# Shaping a minibinder against NadR

A tyrosine on a loop, the second of two in a row, is the landmark of this site on the bacterial transcription repressor NadR. The rest of the site spans strands and a helical surface where hydrophobic and charged side chains mix.

Target sequence: MTAKERREKILEILKAAKEPISGSELAKIFGVTRQIIVQDIAILRAKGSRIISTPQGYIVDLVREGTKKRVFAVKHGYERTEEELNLIVDNGGKVLDVIVEHPYYGELKGLLMLSSRYDVAKFMEVIKKEKAALLSSLTGGVHLHTVEAESDEALDRIEKALRDRGFLIEE

Starting minibinder, 64 residues: GMTKKEKVEEMKREVQRAIREIPDPEAAVDRIKEILDRIAGEDIELQLYAFIIFLNAVFELDNQ

Here is the predicted structure of the unmutated complex.
């Protein structure tokens, strides 16, 4: 069994479990050391799995399966990028992606996965370093975001905030 | 193994090579997507760099 295969099975076991499963129990199941299980959990978390550590063991946070998604069409210059993204995350949104429609090449989609001001700041560092200000030049500042939130009420709040600040395309 | 910084520099080199060597813009875009996805693999941070580098490449092709 490869380490990748083991990590996939760990996640399956945790998702199916009704109660926390200890690192020692996982180590016995897979015939590995507890230290290897700790490393596997760290890798799964780094890849986006919502694994919670409790005194009794590990559990997957399944609450997020009830989340809602909405696509917002926005327009703004590069200088407002951080303001837009922070507005979304401050109101409980997770920015899953950015989508740019190119008249010749079609849909250009990138995964962002921004949940916090920290994530937004990291993204802003990349786009400044790589001079991505040219993105708005491709489309005149028009782009789409798929936003995930806990409820339609949260998405309505985000939509209102974006509209109030002049980000939304109203057509 | 290559560091993330080294992979980002490889992305940039391979993108510039594709732009220069592939005359058809659509073919160049397809090749660039393939290259960037391969280098980035499963790493989310590298996928972010790949996307930004890709958009810059598209802009560059639009201005040829």
């Amino acid at each position: 069994m490869t380490a990748k295969e083991r990590r996939e099975k760990i996640l399956e076991i945790l998702k199916a479990a009704k109660e926390p499963i200890s690192g020692s129990e996982l180590a016995k199941i897979f015939g590995v050391t507890r230290q290897i299980i700790v490393q596997d959990i760290a890798i799964l978390r780094a890849k986006g799995s919502r694994i919670i550590s409790t005194p009794q063991g590990y559990i997957v946070d399944l609450v997020r399966e009830g989340t809602k998604k909405r696509v917002f069409a926005v327009k703004h210059g590069y200088e407002r990028t951080e303001e837009e993204l922070n507005l979304i995350v401050d109101n409980g949104g997770k920015v899953l992606d950015v989508i740019v429609e190119h008249p010749y090449y079609g849909e250009l989609k990138g995964l962002l996965m921004l949940s916090s001001r920290y994530d937004v700041a990291k993204f802003m560092e990349v786009i400044k370093k790589e001079k991505a200000a040219l993105l708005s030049s491709l489309t005149g500042g028009v782009h789409l975001h798929t936003v995930e939130a806990e409820s339609d009420e949260a998405l309505d709040r985000i939509e209102k905030a974006l509209r109030d600040r002049g980000f939304l395309i109203e057509e | 193994g290559m560091t993330k910084k080294e992979k980002v520099e490889e992305m940039k080199r391979e993108v510039q090579r594709a732009i220069r060597e592939i005359p058809d813009p659509e073919a160049a875009v397809d090749r660039i997507k393939e290259i960037l996805d391969r280098i980035a693999g499963e790493d989310i941070e590298l996928q972010l760099y790949a996307f930004i580098i890709f958009l810059n490449a598209v802009f560059e092709l639009d201005n040829q």

Every structure and binding outcome described here is computed, and none is measured.

The binder's helix 2 meets that tyrosine, Tyr105, while its helix 3 supplies most of the other contacts. Each trial alters the template, the best design so far, and is compared with it.

## The strand at Leu111 and the tyrosine loop

Trial 1 makes Q47H in helix 3, where the binder's Gln47 has no consistent partner on the target. Predicted binding is much stronger, and this variant becomes the template. His47 rests on target Leu111, and binder Ile44 gains a contact with target Met113. The flat ring probably covers the leucine better than a flexible amide does.

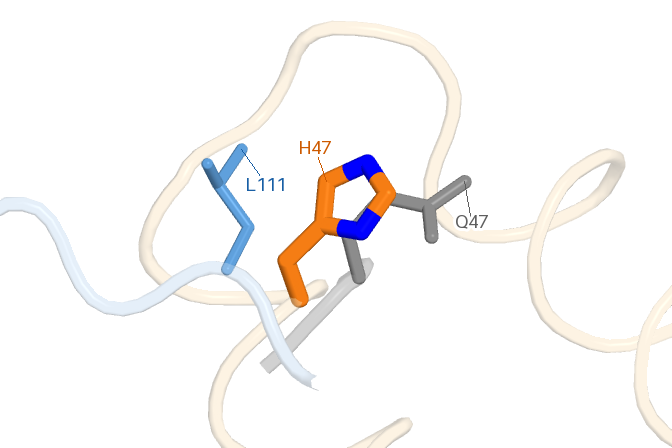
Q47H beside target Leu111, with the old side chain gray, the new one orange and the target's residues blue. The close-ups each come from a single predicted structure, whose polar contacts are dashed; the text counts only contacts that most of the models share.

Trial 2, P25M/H47I, replaces the helix 2 proline that lies on target Tyr105 and the histidine on Leu111. The pair ranks far worse. Both new side chains only graze those partners, so looser packing at either place could be responsible.

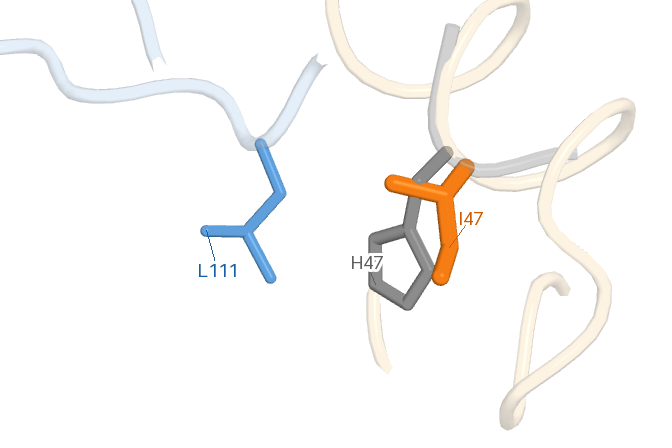
H47I beside target Leu111.

In trial 3, D62Y changes a helix 3 aspartate that hydrogen-bonds to target His102. Predicted affinity decreases sharply. The new ring lies against target His102, Tyr104 and Tyr105, but the hydrogen bond is gone, and binder Pro25, His47 and Leu55 each lose a contact. The added packing apparently cannot repay these losses.

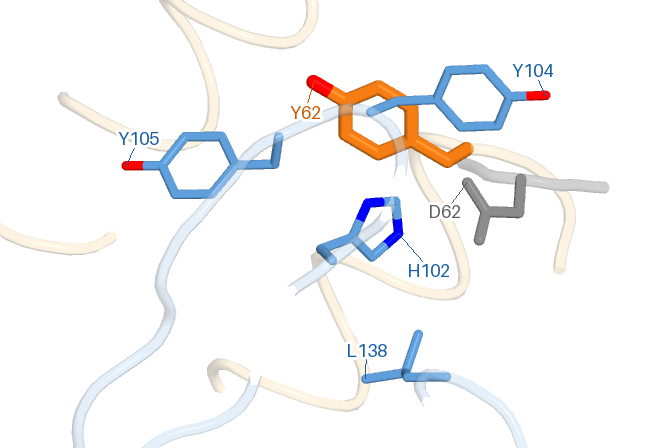
D62Y with target His102, Tyr104, Tyr105 and Leu138.

Trial 4, P25W/H47V, returns to the binder's contacts with target Tyr105 and Leu111. It is predicted to be very damaging. The binder cannot be placed reliably, so contacts offer no explanation, and neither substitution can be blamed alone.

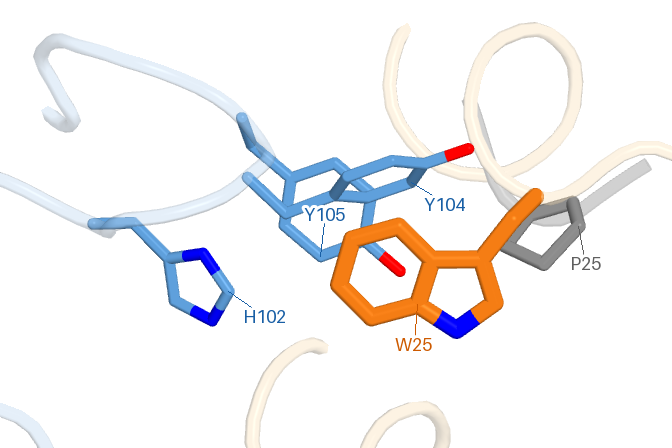
P25W, laid onto the template's pose, near target His102, Tyr104 and Tyr105.

## The strand surface and the helix around Val126

Trial 5 combines E42D/F51R. The binder's Glu42 sits in a loop without a lasting target contact, whereas Phe51 in helix 3 covers target Val98, Lys109 and Gly110. Predicted binding is far weaker, and no dependable pose emerges. Putting a charge where a ring packed is a plausible cause, though the two substitutions are not separated.

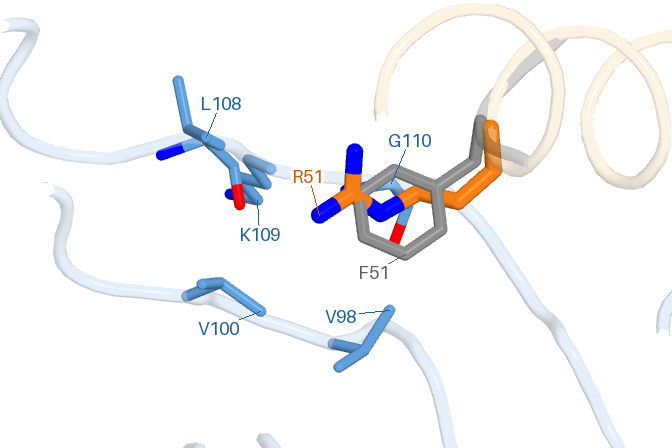
F51R, laid onto the template's pose, near target Val98, Val100, Leu108, Lys109 and Gly110.

Y49S, in trial 6, shortens a helix 3 side chain that lies across target Val126 and Glu130 and hydrogen-bonds to Lys129. The variant ranks far worse. Serine scarcely reaches Val126 and Glu130, and binder Ile44 and His47 lose their contacts with target Met113 and Leu111. It seems too small to cover this surface.

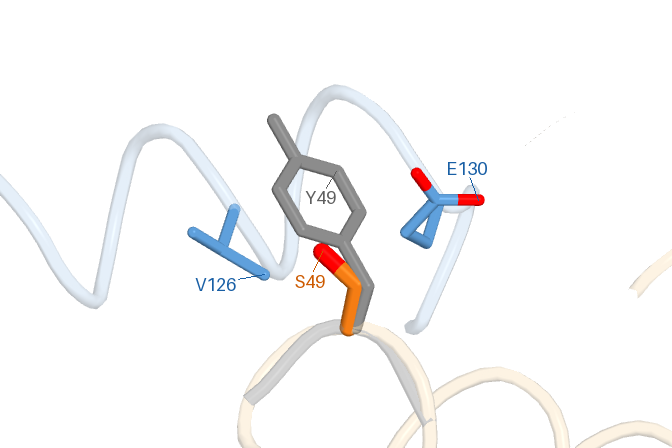
Y49S facing target Val126 and Glu130.

Trial 7 replaces the same tyrosine, on the same target helix, through Y49R. This is predicted to be very harmful. Arginine reaches target Val126 but brings positive charge close to Lys129, and the same Ile44 and His47 contacts disappear. Repulsion may contribute, although the two trials together suggest that the tyrosine ring itself matters.

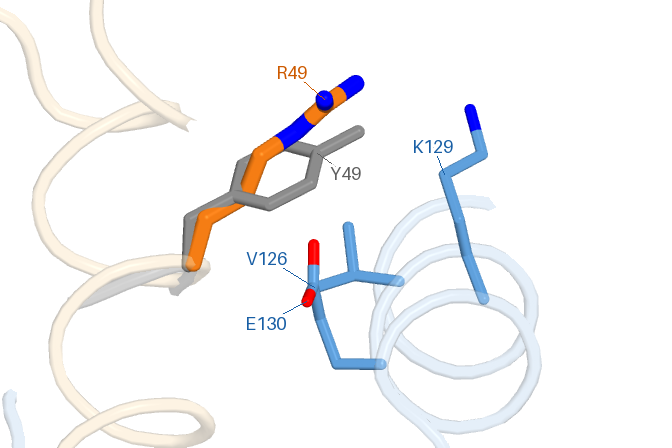
Y49R with target Val126, Lys129 and Glu130.

## Between His102 and Leu138

Trial 8 makes V58M in helix 3, where valine nestles among target His102, Tyr105 and Leu108. Predicted affinity decreases greatly. The variant's placement is uncertain, so crowding by the longer methionine is only a possible explanation.

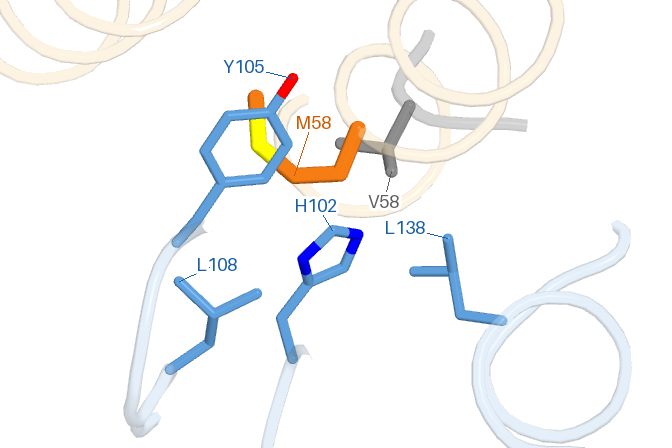
V58M among target His102, Tyr105, Leu108 and Leu138.

The neighboring binder residue, Phe59, touches target Leu134, and trial 9 substitutes it with F59M. The change is predicted to be harmless but brings no gain, so the template stays. Methionine contacts target Ser137 and Leu138 instead, apparently an even trade of packing.

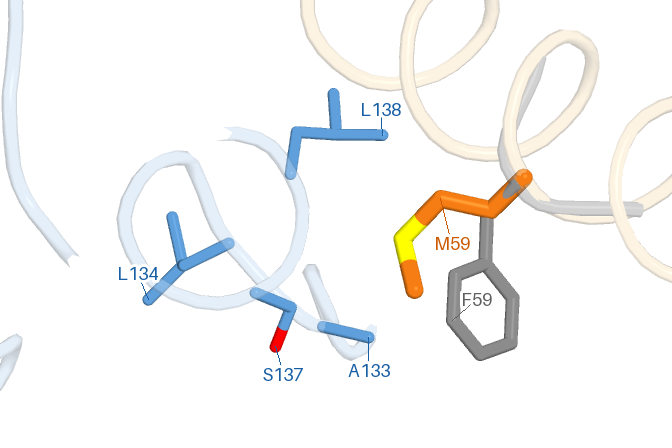
F59M near target Ala133, Leu134, Ser137 and Leu138.

Trial 10, D62F, revisits the aspartate bonded to target His102. Predicted binding is much weaker. Like tyrosine, phenylalanine meets target His102, Tyr104 and Tyr105, while binder Pro25, Ile52 and Leu55 each lose a contact. Both results suggest that a small hydrogen-bonding group suits this spot better than a bulky ring.

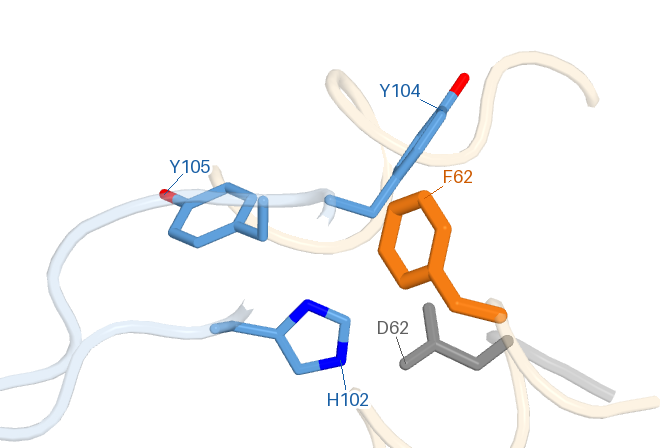
D62F with target His102, Tyr104 and Tyr105.

In trial 11, P25F/F59L alters the binder residues resting on target Tyr105 and Leu134. It ranks about level with the template and is not carried forward. Phe25 meets target His102, and Leu59 touches Leu134 and Leu138. Position 59 seems to accept several hydrophobic side chains, although the paired substitutions could be offsetting each other.

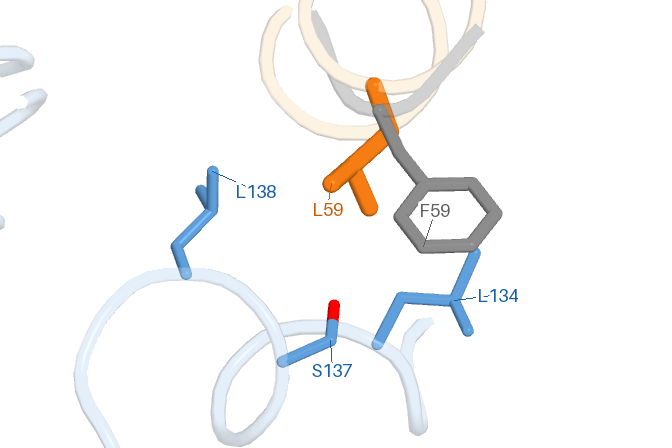
F59L near target Leu134, Ser137 and Leu138.

## The two ends of helix 3

Trial 12 makes E45D at the binder's salt bridge to target Lys122. Predicted affinity is essentially unchanged, and the template keeps Glu45. Aspartate forms the same bridge, so charge probably matters more than length here.

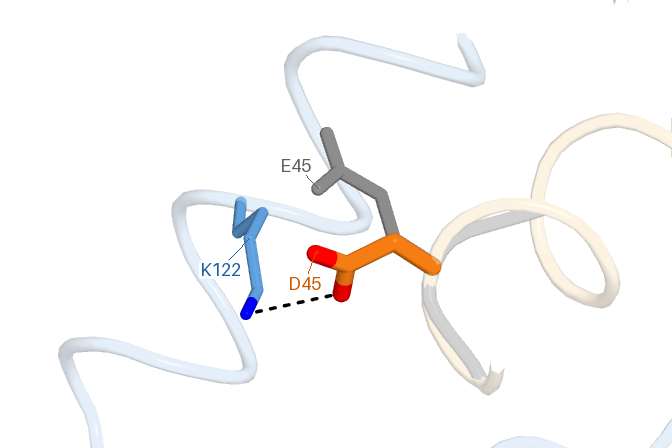
E45D opposite target Lys122.

At the helix's other end, trial 13 introduces L61F, where leucine only brushes target Tyr105. The design ranks far worse. Phe61 engages target Leu134, Ser137 and Leu138 in a shifted pose, and binder Ile44, His47 and Val58 lose contacts with Met113, Leu111 and Leu108, respectively. The ring may gain its packing by drawing the binder away from the strand.

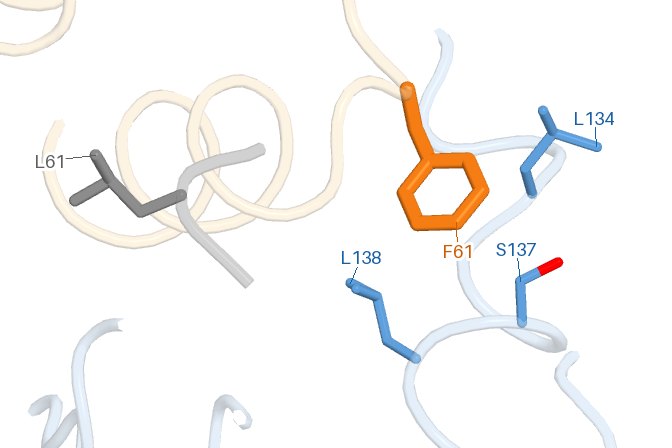
L61F with target Leu134, Ser137 and Leu138, the old binder laid onto the new pose.

## The hydrophobic patch at Phe123 and the loop contacts

Trial 14 makes L48F in helix 3, where leucine sits against target Leu112, Phe123 and Val126. Predicted affinity increases, making this the new template. Phe48 keeps those partners and also reaches Leu114 and Lys122, probably filling this largely hydrophobic patch more completely.

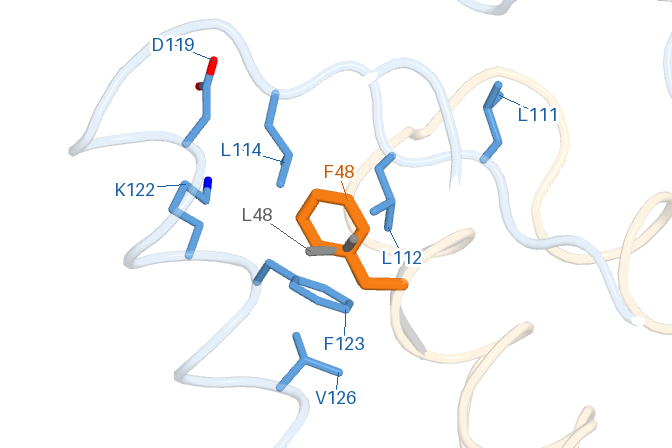
L48F among target Leu112, Leu114, Lys122, Phe123 and Val126.

Trial 15 pairs E26V/I52A. The binder's Glu26, in helix 2, grazes target Tyr105, and Ile52, in helix 3, contacts Glu130 and Ala132. The pair is predicted to be advantageous, and both substitutions enter the template. Val26 settles against Tyr105, Ala52 retains only Glu130, and binder Lys33 switches its hydrogen bond from the target backbone at Lys109 to that at Glu107. Better packing on the tyrosine or less crowding at position 52 could explain the gain, but neither is tested alone.

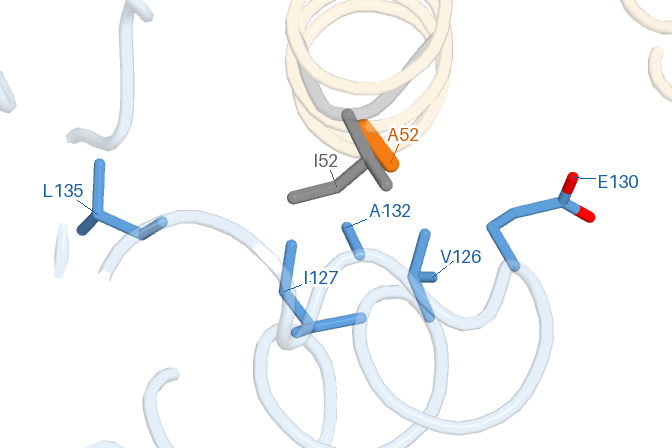
I52A near target Val126, Ile127, Glu130, Ala132 and Leu135.

In trial 16, V26P replaces the valine now on target Tyr105. It is predicted to be tolerated, with no clear benefit, so Val26 stays. Proline touches both Tyr104 and Tyr105, while binder Lys33 loses its hydrogen bond. Either compact nonpolar residue appears to suit the tyrosine loop.

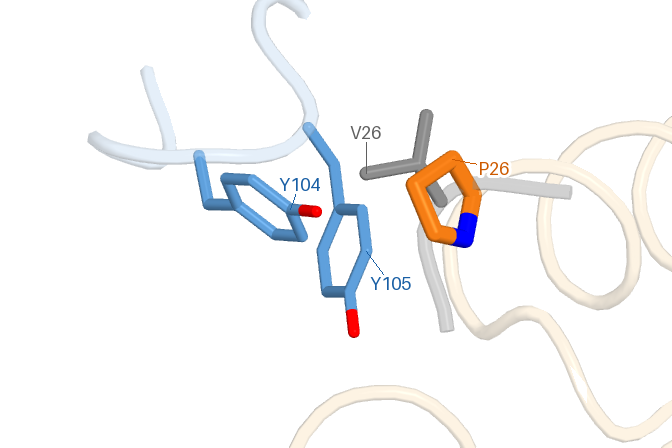
V26P beside target Tyr104 and Tyr105.

Trial 17, F48I, exchanges the binder ring that spans target Leu112, Leu114, Lys122, Phe123 and Val126. Predicted binding is weaker. Isoleucine holds only Phe123 and Val126, which supports the idea that this patch rewards the reach of phenylalanine over either smaller side chain.

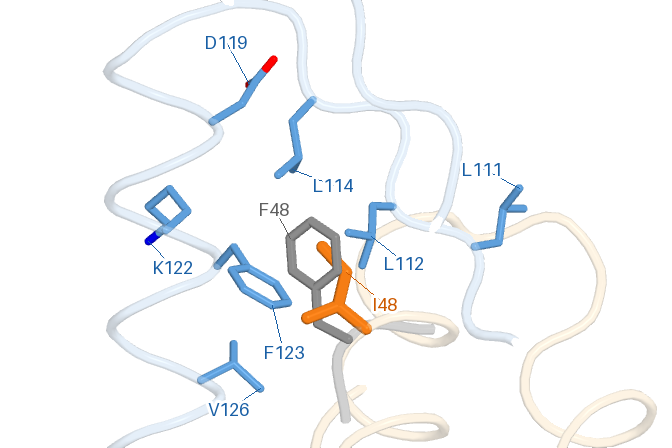
F48I among target Leu112, Leu114, Lys122, Phe123 and Val126.

## The interface as a whole

The best design is the template from trial 15. It carries E26V/Q47H/L48F/I52A and ranks far better than the start.

Final sequence: GMTKKEKVEEMKREVQRAIREIPDPVAAVDRIKEILDRIAGEDIELHFYAFAIFLNAVFELDNQ

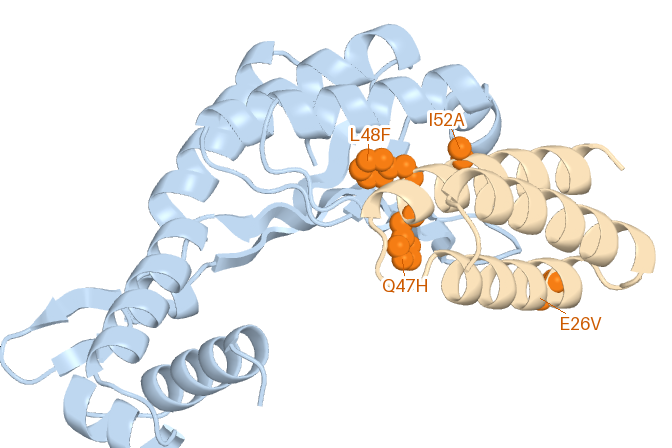
The final complex, with the target pale blue, the binder pale orange and side chains that differ from the start as orange spheres.

The predictions favor a binder helix that lays rings along this target: His47 on Leu111, Phe48 in the patch around Phe123, and Tyr49 across Val126 and Glu130. Binder Phe51 on the strands probably belongs with them, though it is changed only in a pair. Near the target's His102 and Tyr105, they favor compact binder residues: Val58, a hydrogen-bonding Asp62, and valine or proline at 26. Alanine suffices at 52, at least alongside Val26. There is latitude at binder position 59 for other hydrophobic side chains, and at 45 for either acid.

The predictions disfavor serine or arginine at binder position 49, isoleucine at 48, methionine at 58, phenylalanine at 61 and aromatic rings at 62. More local contact is not enough, since added bulk near the end of helix 3 can cost packing across the rest of the modelled interface.